# Recognizing a Mixed Surface: A Nanobody against the Ribonuclease P Protein

The target is the protein component of ribonuclease P from *Aeromonas hydrophila* subsp. *hydrophila*; in bacteria, this protein assists a catalytic RNA in maturing transfer RNA. The binder is a nanobody, a single antibody domain that reaches its target mainly through three loops, CDR1 to CDR3. Each chain is numbered sequentially from its first residue.

Target sequence: MPTQHTFSRELRLLTPEHFKRVFAEPVRAASPQITLLACPNTLEHPRLGLAVPKKALKRAVWRNRVKRVVRESFRLNQANLPAIDIVVIAKAGVKEMDNEELFKLLEKLWRTLSRRCNG

Starting binder sequence: QVQLQESGGGLVQAGGSLRLSCAASGRTDSTYAMGWFRQAPGKEREFVAAILLSDGRTNYADSVKGRFTISRDNAKNTVYLQMNSLKPEDTAVYYCAAASYGRRLANADYWGQGTQVTVSS

In silico complex, binder last:
């Protein structure tokens, strides 16, 4: 069996306090479908938190698809991301995007976020 | 640009203490994080400690937690590394690093020349 690349616990925002720090004074990168909020950390790697609310996406299959795509995009891009804690907020428009469109959007948003963090 | 000057290294017996300083000068207004790396002979440079200059949050390598404390004096543009309970394994050249907003310290914009710490048994 090939080794699976798990989304390790160290790369996740896990506690309300982690999210609260991001929401306090975030750097923002946004589209109509996805908003990224971020703040610096001390960990020498990025971390990811997901906000995929039922009010935005009513069906669990829709939410799980979005979470899966976001986690995979993050995994593929994390080496190039700064030392920031990132919250990804999904909005209703994301259900109208296929996976290819969502990956392209996230790649654009990661670049925007990195640029705004690096100046 | 930004210049970093480390000081406070030296020779100390195991169990002893040293305090390293890293003074930043020049255009420091874009610096958001500072920290320390170390490199022993024949080994890769490794992370020791980091501090965010805005709010003072810190992070430490597991090998130094509980023994080392990073701190800052923003008025002097200086960070310190208090090293207690030193072990021979702590022997290394210690480098100060400074990075802009969010940038990883391993990829820092600015590095000091390093200061030698030698811990004898």
């Amino acid at each position: 069996m090939p080794t699976q690349h798990t989304f390790s616990r160290e790369l996740r925002l896990l506690t309300p306090e982690h999210f609260k720090r991001v929401f306090a004074e975030p750097v923002r990168a946004a589209s109509p479908q996805i908003t990224l909020l971020a703040c610096p950390n001390t960990l020498e790697h990025p971390r990811l938190g997901l906000a995929v609310p039922k009010k935005a996406l009513k069906r669990a299959v829709w939410r799980n698809r979005v979470k899966r795509v976001v986690r995979e995009s993050f995994r593929l891009n994390q080496a190039n991301l700064p030392a920031i804690d990132i919250v990804v907020i999904a909005k209703a428009g994301v259900k109208e995007m296929d996976n290819e469109e969502l990956f392209k959007l996230l790649e654009k948003l990661w670049r925007t976020l990195s640029r705004r963090c690096n100046g | 640009q930004v210049q970093l000057q480390e000081s406070g290294g030296g020779l100390v017996q195991a169990g002893g203490s040293l305090r390293l300083s890293c003074a930043a000068s020049g255009r420091t207004d874009s610096t958001y994080a500072m920290g320390w790396f170390r490199q022993a002979p024949g080994k890769e440079r490794e992370f020791v400690a980091a501090i965010l200059l805005s709010d003072g949050r810190t992070n430490y390598a597991d090998s130094v937690k509980g023994r080392f404390t990073i701190s800052r004096d923003n008025a002097k543009n200086t960070v310190y590394l208090q090293m207690n309970s030193l072990k021979p394994e702590d022997t290394a050249v210690y480098y100060c690093a400074a990075a802009s907003y969010g940038r990883r310290l391993a990829n820092a914009d600015y590095w000091g020349q390093g200061t030698q710490v030698t811990v004898s048994s």

The site poses a mixed chemical problem. Target residues V27, P40, P82 and A83 offer nonpolar surface, R21, E25 and E44 carry charge, and stretches of exposed backbone need hydrogen-bonding partners. A binder must satisfy all three without crowding. In the starting model, binder Y101 covers target V27, P40 and C117, while binder L52 lies against target P40, N41 and T42. Nothing here has been tested at the bench: structures and outcomes alike are model predictions.

## 1. Replacements at 57, 102, 104 and 106

The first trial combines R57H in CDR2 with G102M, R104P and A106N in CDR3. In the starting design, R57 lies on target R21, a like charge, and its side chain hydrogen-bonds to the backbone of P40. G102 pairs backbone to backbone with target A83. The R104 side chain bonds to the backbone of target E44, Q78 and L81, and A106 uses its own backbone to bond to E44.

The modelled interaction gets much weaker, so the starting design remains the best so far. The model finds no dependable placement for the variant. One possible reason is the bulk of methionine where glycine had no side chain, though four replacements arrive together.

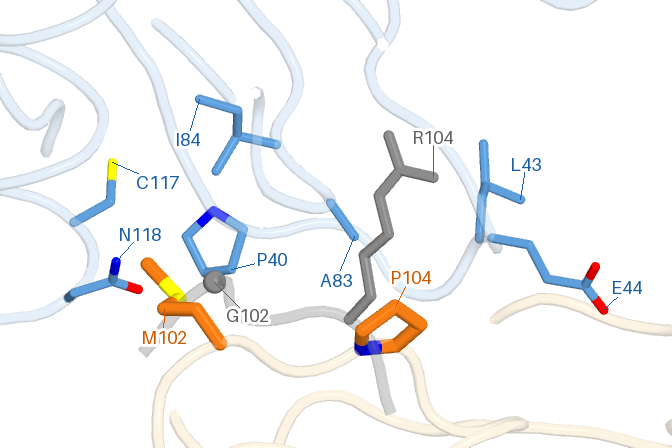
Close-up of G102M and R104P near target P40, E44 and A83, with the old side chains in gray, the new ones in orange and the target's residues in blue. The close-ups each come from a single predicted structure, whose polar contacts are dashed; the description keeps to bonds found in a majority of the models.

## 2. Replacements at 101 and 106

This trial makes Y101F and A106S, both in CDR3. Y101 rests on target V27, P40 and C117, and the backbone of A106 bonds to target E44.

The pair is predicted to be deleterious, and the starting design is retained. Yet F101 keeps all three neighbors, and S106 adds a side-chain hydrogen bond to E44 beside the backbone one. The contacts do not explain the loss.

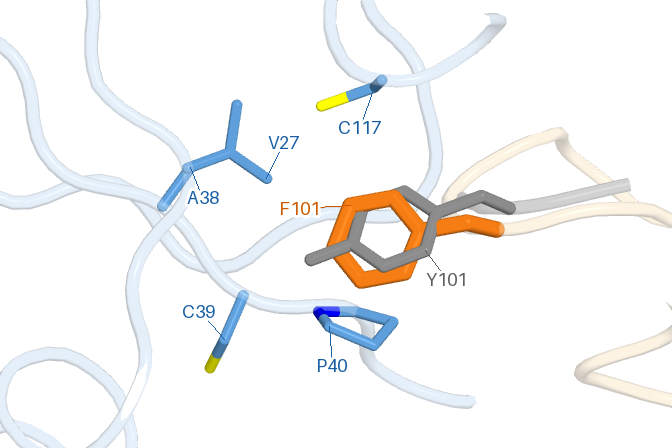
Close-up of Y101F beside target V27, P40 and C117.

## 3. Replacements at 101 and 102

Y101F returns, now with G102A, again on the starting design. The tyrosine covers target V27, P40 and C117; its neighbor G102 supplies the backbone pairing with target A83.

The double variant is expected to be a weaker binder, and the best design so far does not change. A102 keeps the A83 pairing, adds one with C117 and touches P40, but F101 now sits against target N118 and G119. The ring's move from a largely nonpolar patch to a more polar one may contribute.

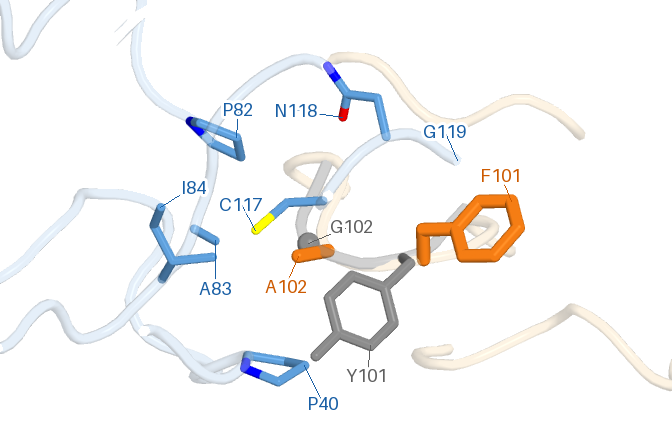
Close-up of Y101F and G102A near target P40, A83, C117 and N118.

## 4. Replacements at 58 and 102

Here T58N in CDR2 joins G102T in CDR3. T58 makes only slight contact with target T42, whereas G102 holds the backbone pairing with target A83.

The change is expected to reduce affinity sharply; the starting design stays in place. No reliable arrangement emerges, so the new contacts cannot be read. Threonine's added bulk at 102 may be poorly tolerated, but T58N is not ruled out as a cause.

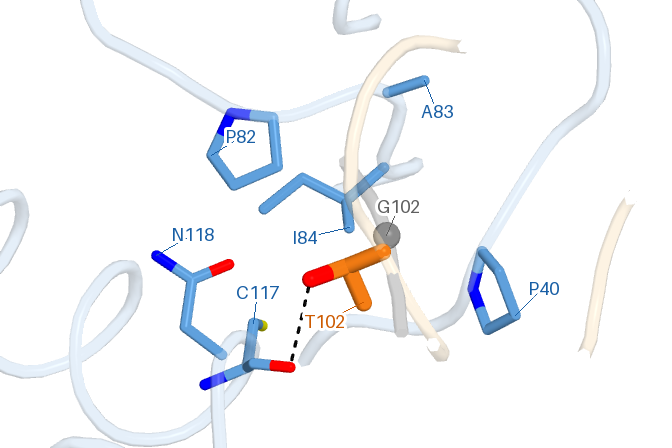
Close-up of G102T near target P40, P82, A83 and C117.

## 5. Replacements at 52 and 102

L52V shortens a CDR2 side chain that covers target P40, N41 and T42. G102R puts a long, charged side chain at the CDR3 position paired with target A83.

Together they are predicted to be strongly deleterious, and the starting design still leads. The variant again lacks a trustworthy pose. The size of arginine at 102 is a plausible problem, although the smaller valine could also matter.

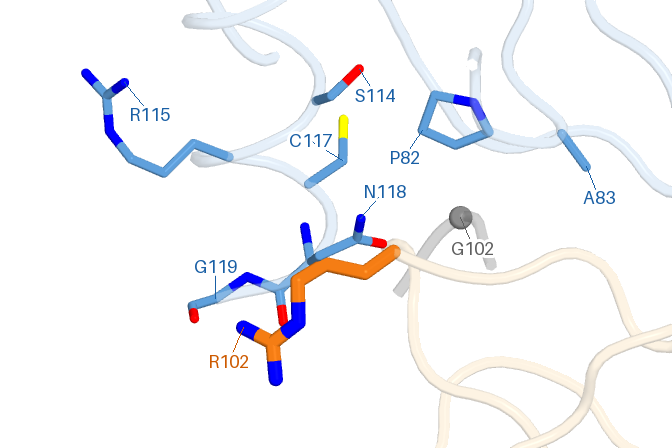
Close-up of G102R, with the variant laid onto the earlier design's pose, near target A83, R115 and C117.

## 6. Replacements at 33, 100, 102 and 106

Four replacements enter the starting design: A33R in CDR1, and S100G, G102A and A106L in CDR3. A33 has no steady target contact and S100 only grazes target N118. G102 pairs with the backbone of A83, and the A106 backbone bonds to E44.

This set is expected to enhance affinity and becomes the best design so far. The R33 side chain gains a hydrogen bond to the backbone of target N41, A102 keeps its pairing and touches P82, and L106 keeps the E44 bond. Binder L52 loses P40 and R104 loses A83. The new polar reach at 33 may help, but the gain belongs to the set.

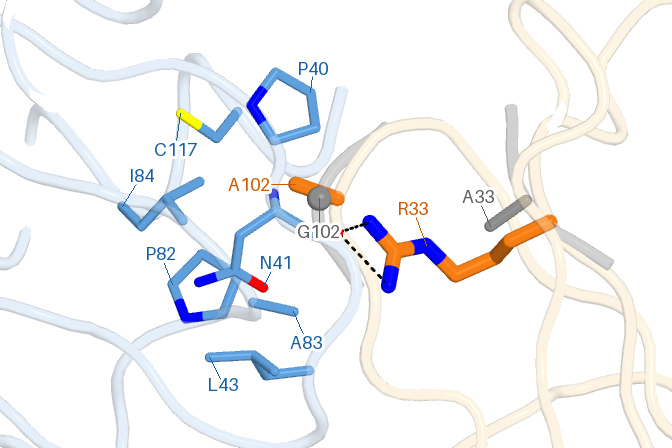
Close-up of A33R and G102A near target N41, P82 and A83.

## 7. Replacements at 33 and 54

Building on that design, this trial makes R33I in CDR1 and S54R in CDR2. The R33 side chain bonds to the backbone of target N41; S54 has no steady contact.

The modelled interaction gets stronger, and the pair is carried forward. I33 trades the hydrogen bond for packing against target T42, while R54 finds no steady partner. Elsewhere, binder R57 bonds to the P40 backbone, N59 reaches L43 and R104 regains A83. Nonpolar contact between isoleucine and the methyl group of T42 may contribute.

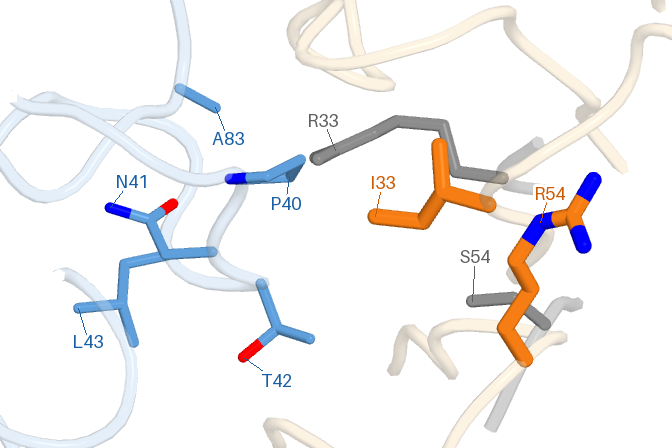
Close-up of R33I and S54R near target N41, T42 and L43.

## 8. Replacements at 33, 57, 100 and 106

The replacements are I33A, R57I, G100S and L106A. I33 packs against target T42. R57 lies on target R21 and bonds to the P40 backbone, G100 has no steady contact, and the L106 backbone bonds to E44.

This variant is expected to be a much weaker binder, so the previous design stands. A33 loses T42, and I57 keeps R21 but not the P40 bond. A106 retains its backbone bond, and binder D55 even gains a salt bridge with R21. The lost nonpolar contact at 33 may play a part, but the contacts do not account for so large a drop.

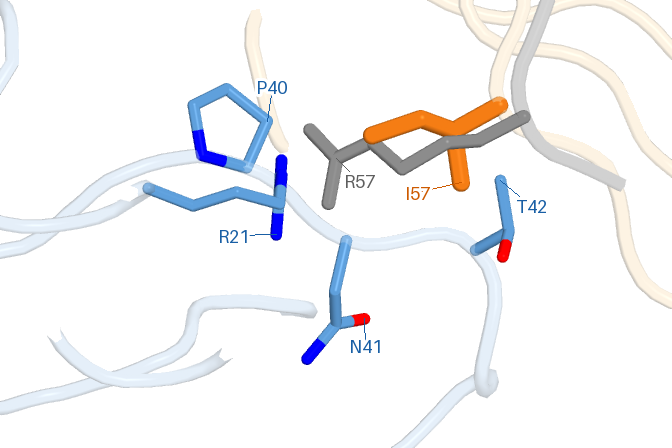
Close-up of R57I near target R21, P40 and T42.

## 9. Replacements at 101 and 102

Y101S and A102P alter neighboring CDR3 residues. Y101 covers target V27, P40 and C117; A102 touches P40 and C117 and pairs with the A83 backbone.

The pair is predicted to be severely deleterious and is not carried forward. The model cannot place it with confidence. Serine lacks the aromatic surface that covered the nonpolar patch, a likely contributor, while the share due to proline remains unknown.

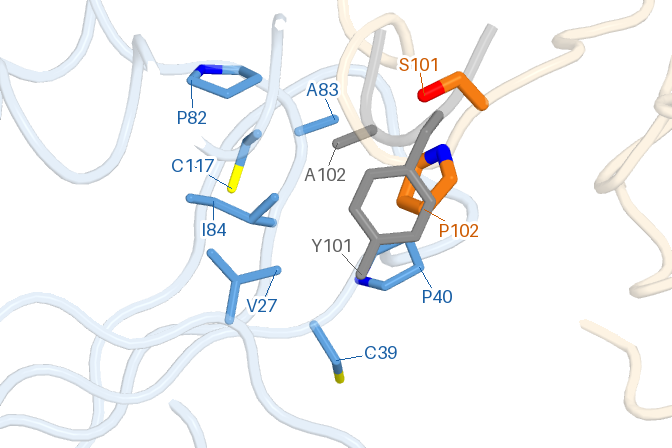
Close-up of Y101S and A102P near target V27, P40, A83 and C117.

## 10. Replacements at 50 and 52

A50F and L52W enlarge two CDR2 side chains. A50 just brushes target T42, while L52 covers P40, N41 and T42.

The modelled interaction gets far weaker, leaving the best design so far as it was. No dependable pose remains. Two large aromatic side chains may simply be too much for this part of the interface.

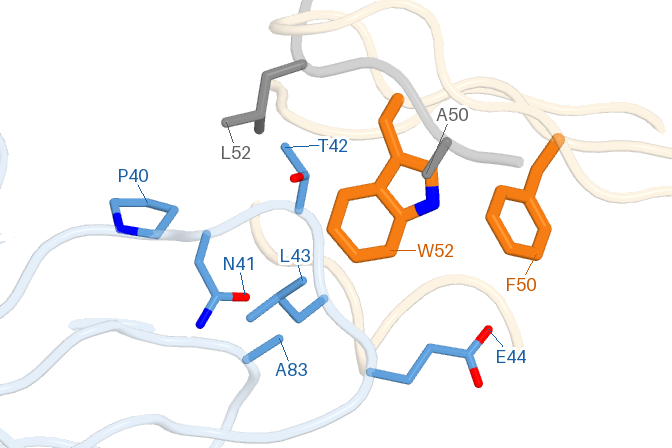
Close-up of A50F and L52W near target P40, N41 and T42.

## 11. Replacements at 52 and 104

L52I in CDR2 accompanies R104Q in CDR3. L52 covers target P40, N41 and T42. The R104 side chain bonds to the backbone of E44, Q78 and L81 and also lies against E44 and A83.

The change is expected to hurt, and the earlier design is kept. I52 retains only T42, and Q104 retains only E44. Binder F47 also loses E44, though Y32 gains P40. Glutamine's shorter reach offers a partial explanation.

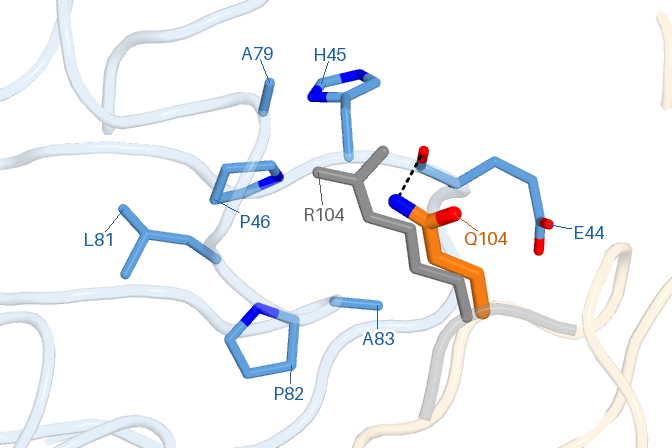
Close-up of R104Q near target E44, L81 and A83.

## 12. Replacements at 50, 52, 58 and 59

Four CDR2 positions change: A50L, L52P, T58F and N59S. A50 and T58 only graze target T42. L52 covers P40, N41 and T42, while the N59 side chain bonds to the T42 backbone and touches L43.

Affinity is expected to fall steeply, so nothing is carried forward. The pose is unreliable. Serine's shorter side chain may not replace asparagine's contacts, but the four effects cannot be separated.

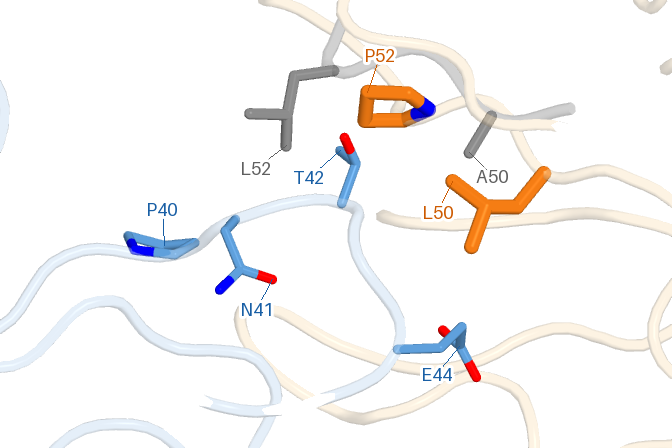
Close-up of A50L and L52P near target P40, N41 and T42.

## 13. Replacements at 50, 57, 101 and 105

A50L and R57H in CDR2 combine with Y101E and L105N in CDR3. A50 brushes target T42; R57 contacts R21 and the P40 backbone. Y101 covers V27, P40 and C117, and the L105 backbone bonds to E44.

This set is predicted to be highly deleterious; the best design so far is unchanged. Its placement cannot be trusted. Putting a negative charge in place of an aromatic ring over largely nonpolar surface is one likely cost.

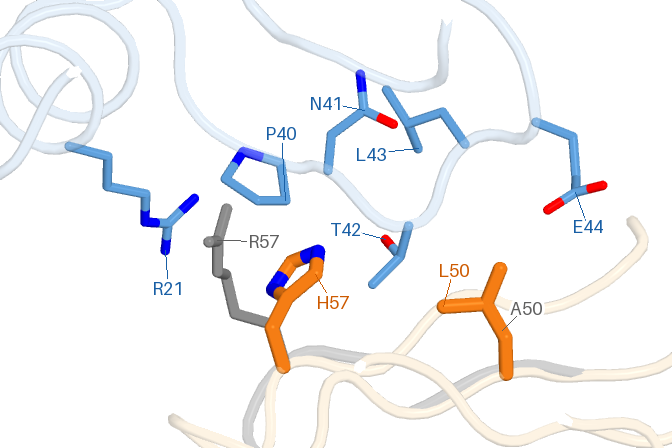
Close-up of A50L and R57H, with the variant laid onto the earlier design's pose, near target R21, P40 and T42.

## 14. Replacements at 57 and 104

R57L and R104F each exchange a charged side chain for a nonpolar one. R57 lies on target R21 and bonds to the P40 backbone. R104 bonds to the backbone of E44, Q78 and L81 and packs against E44 and A83.

The pair is predicted to be beneficial and becomes the best design so far. L57 contacts target R21 and T42, F104 spreads over E44, H45, P82 and A83, and binder D55 gains a salt bridge with R21. Phenylalanine's broad nonpolar surface probably suits P82 and A83, though the two replacements are not tested apart.

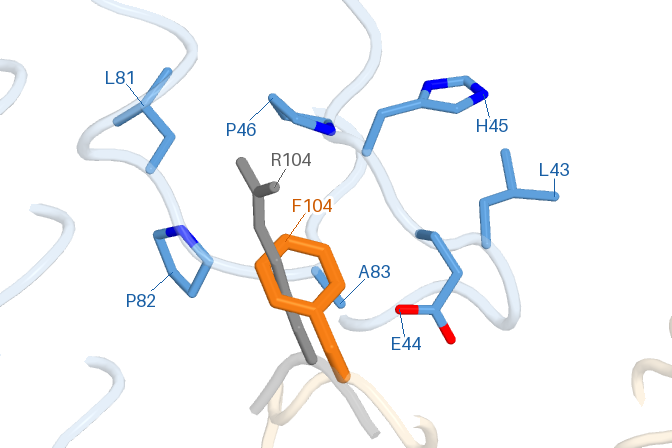
Close-up of R104F near target E44, H45, P82 and A83.

## 15. Replacements at 101 and 105

Y101F is tried on the new design with L105I. Y101 covers target V27, P40 and C117, while L105 barely meets E44.

The pair is predicted to be essentially neutral, so the existing design is kept. F101 holds the same three neighbors; I105 has no steady contact. Retaining the aromatic ring may be enough to preserve this patch.

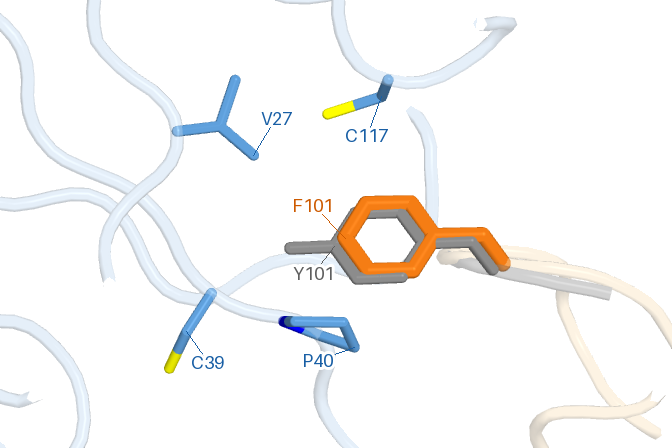
Close-up of Y101F near target V27, P40 and C117.

## 16. Replacements at 33, 52, 103 and 105

The set is I33L, L52G, R103S and L105Y. I33 packs against target T42, and L52 covers P40, N41 and T42. R103 grazes A83 and L105 grazes E44.

It is expected to be a far weaker binder and is set aside. The model gives no secure pose. Glycine has no side chain with which to replace leucine's packing, a probable but not isolated cause.

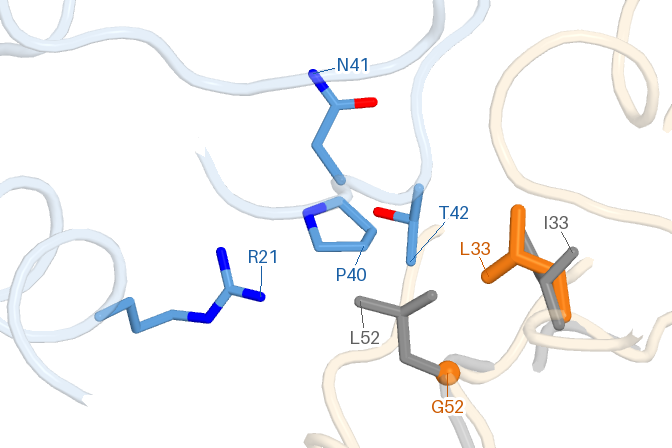
Close-up of I33L and L52G, with the variant laid onto the earlier design's pose, near target P40, N41 and T42.

## 17. Replacements at 52, 57, 102 and 104

L52Y and L57M in CDR2 meet A102P and F104V in CDR3. L52 covers target P40, N41 and T42, and L57 contacts R21 and T42. A102 pairs with the A83 backbone and touches C117; F104 covers E44, H45, P82 and A83.

The modelled interaction gets much weaker, and the best design so far is retained. The binder shifts. Y52 and M57 still make contacts, but P102 loses the A83 pairing, V104 loses E44 and H45, and Y101 loses V27 and C117. Valine's smaller surface may contribute.

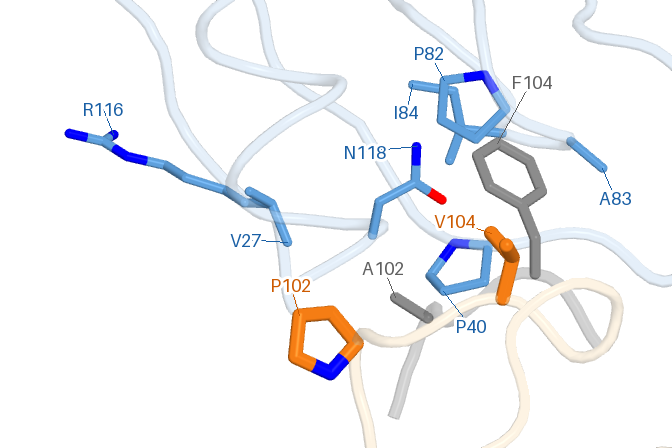
Close-up of A102P and F104V, with the old binder laid onto the new pose, near target V27, P40, P82 and A83.

## The overall best design

The design from trial 14 finishes as the overall best, and is predicted to be a far stronger binder than the start. It carries A33I, S54R, R57L, S100G, G102A, R104F and A106L.

Final binder sequence: QVQLQESGGGLVQAGGSLRLSCAASGRTDSTYIMGWFRQAPGKEREFVAAILLRDGLTNYADSVKGRFTISRDNAKNTVYLQMNSLKPEDTAVYYCAAAGYARFLLNADYWGQGTQVTVSS

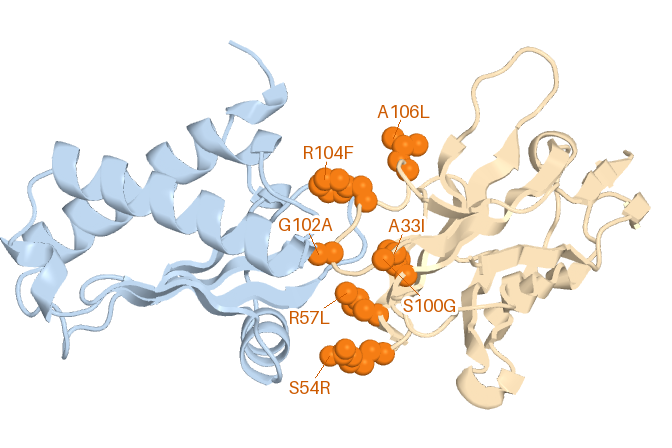
The whole final complex, with the target in pale blue, the binder in pale orange and the side chains that differ from the start as orange spheres.

## What this target wants from a binder

The predictions favor an aromatic residue at binder position 101, over target V27, P40 and C117. Phenylalanine can hold that patch, but its results vary with its partners; serine and glutamate appear only in much weaker sets. Position 102 favors a small residue that keeps the backbone pairing with A83: alanine serves in the best design, while methionine, threonine, arginine and proline all occur in failing combinations.

At 104, phenylalanine offers broad contact with E44, H45, P82 and A83. Leucine at 52 suits P40, N41 and T42, and every set that replaces it is predicted to be weaker. Isoleucine at 33 and leucine at 57 add nonpolar contact around T42, but isoleucine at 57 belongs to a failing set, so nonpolar character alone is no guarantee.

Polar contacts complete the interface: the N59 side chain bonds to the T42 backbone, the L106 backbone bonds to E44, and R54 and D55 form salt bridges with E25 and R21. The predictions advise against bulk at 50 and 102, and against losing the aromatic ring at 101. Because most replacements were tested together, these are preferences to examine one at a time, not settled rules.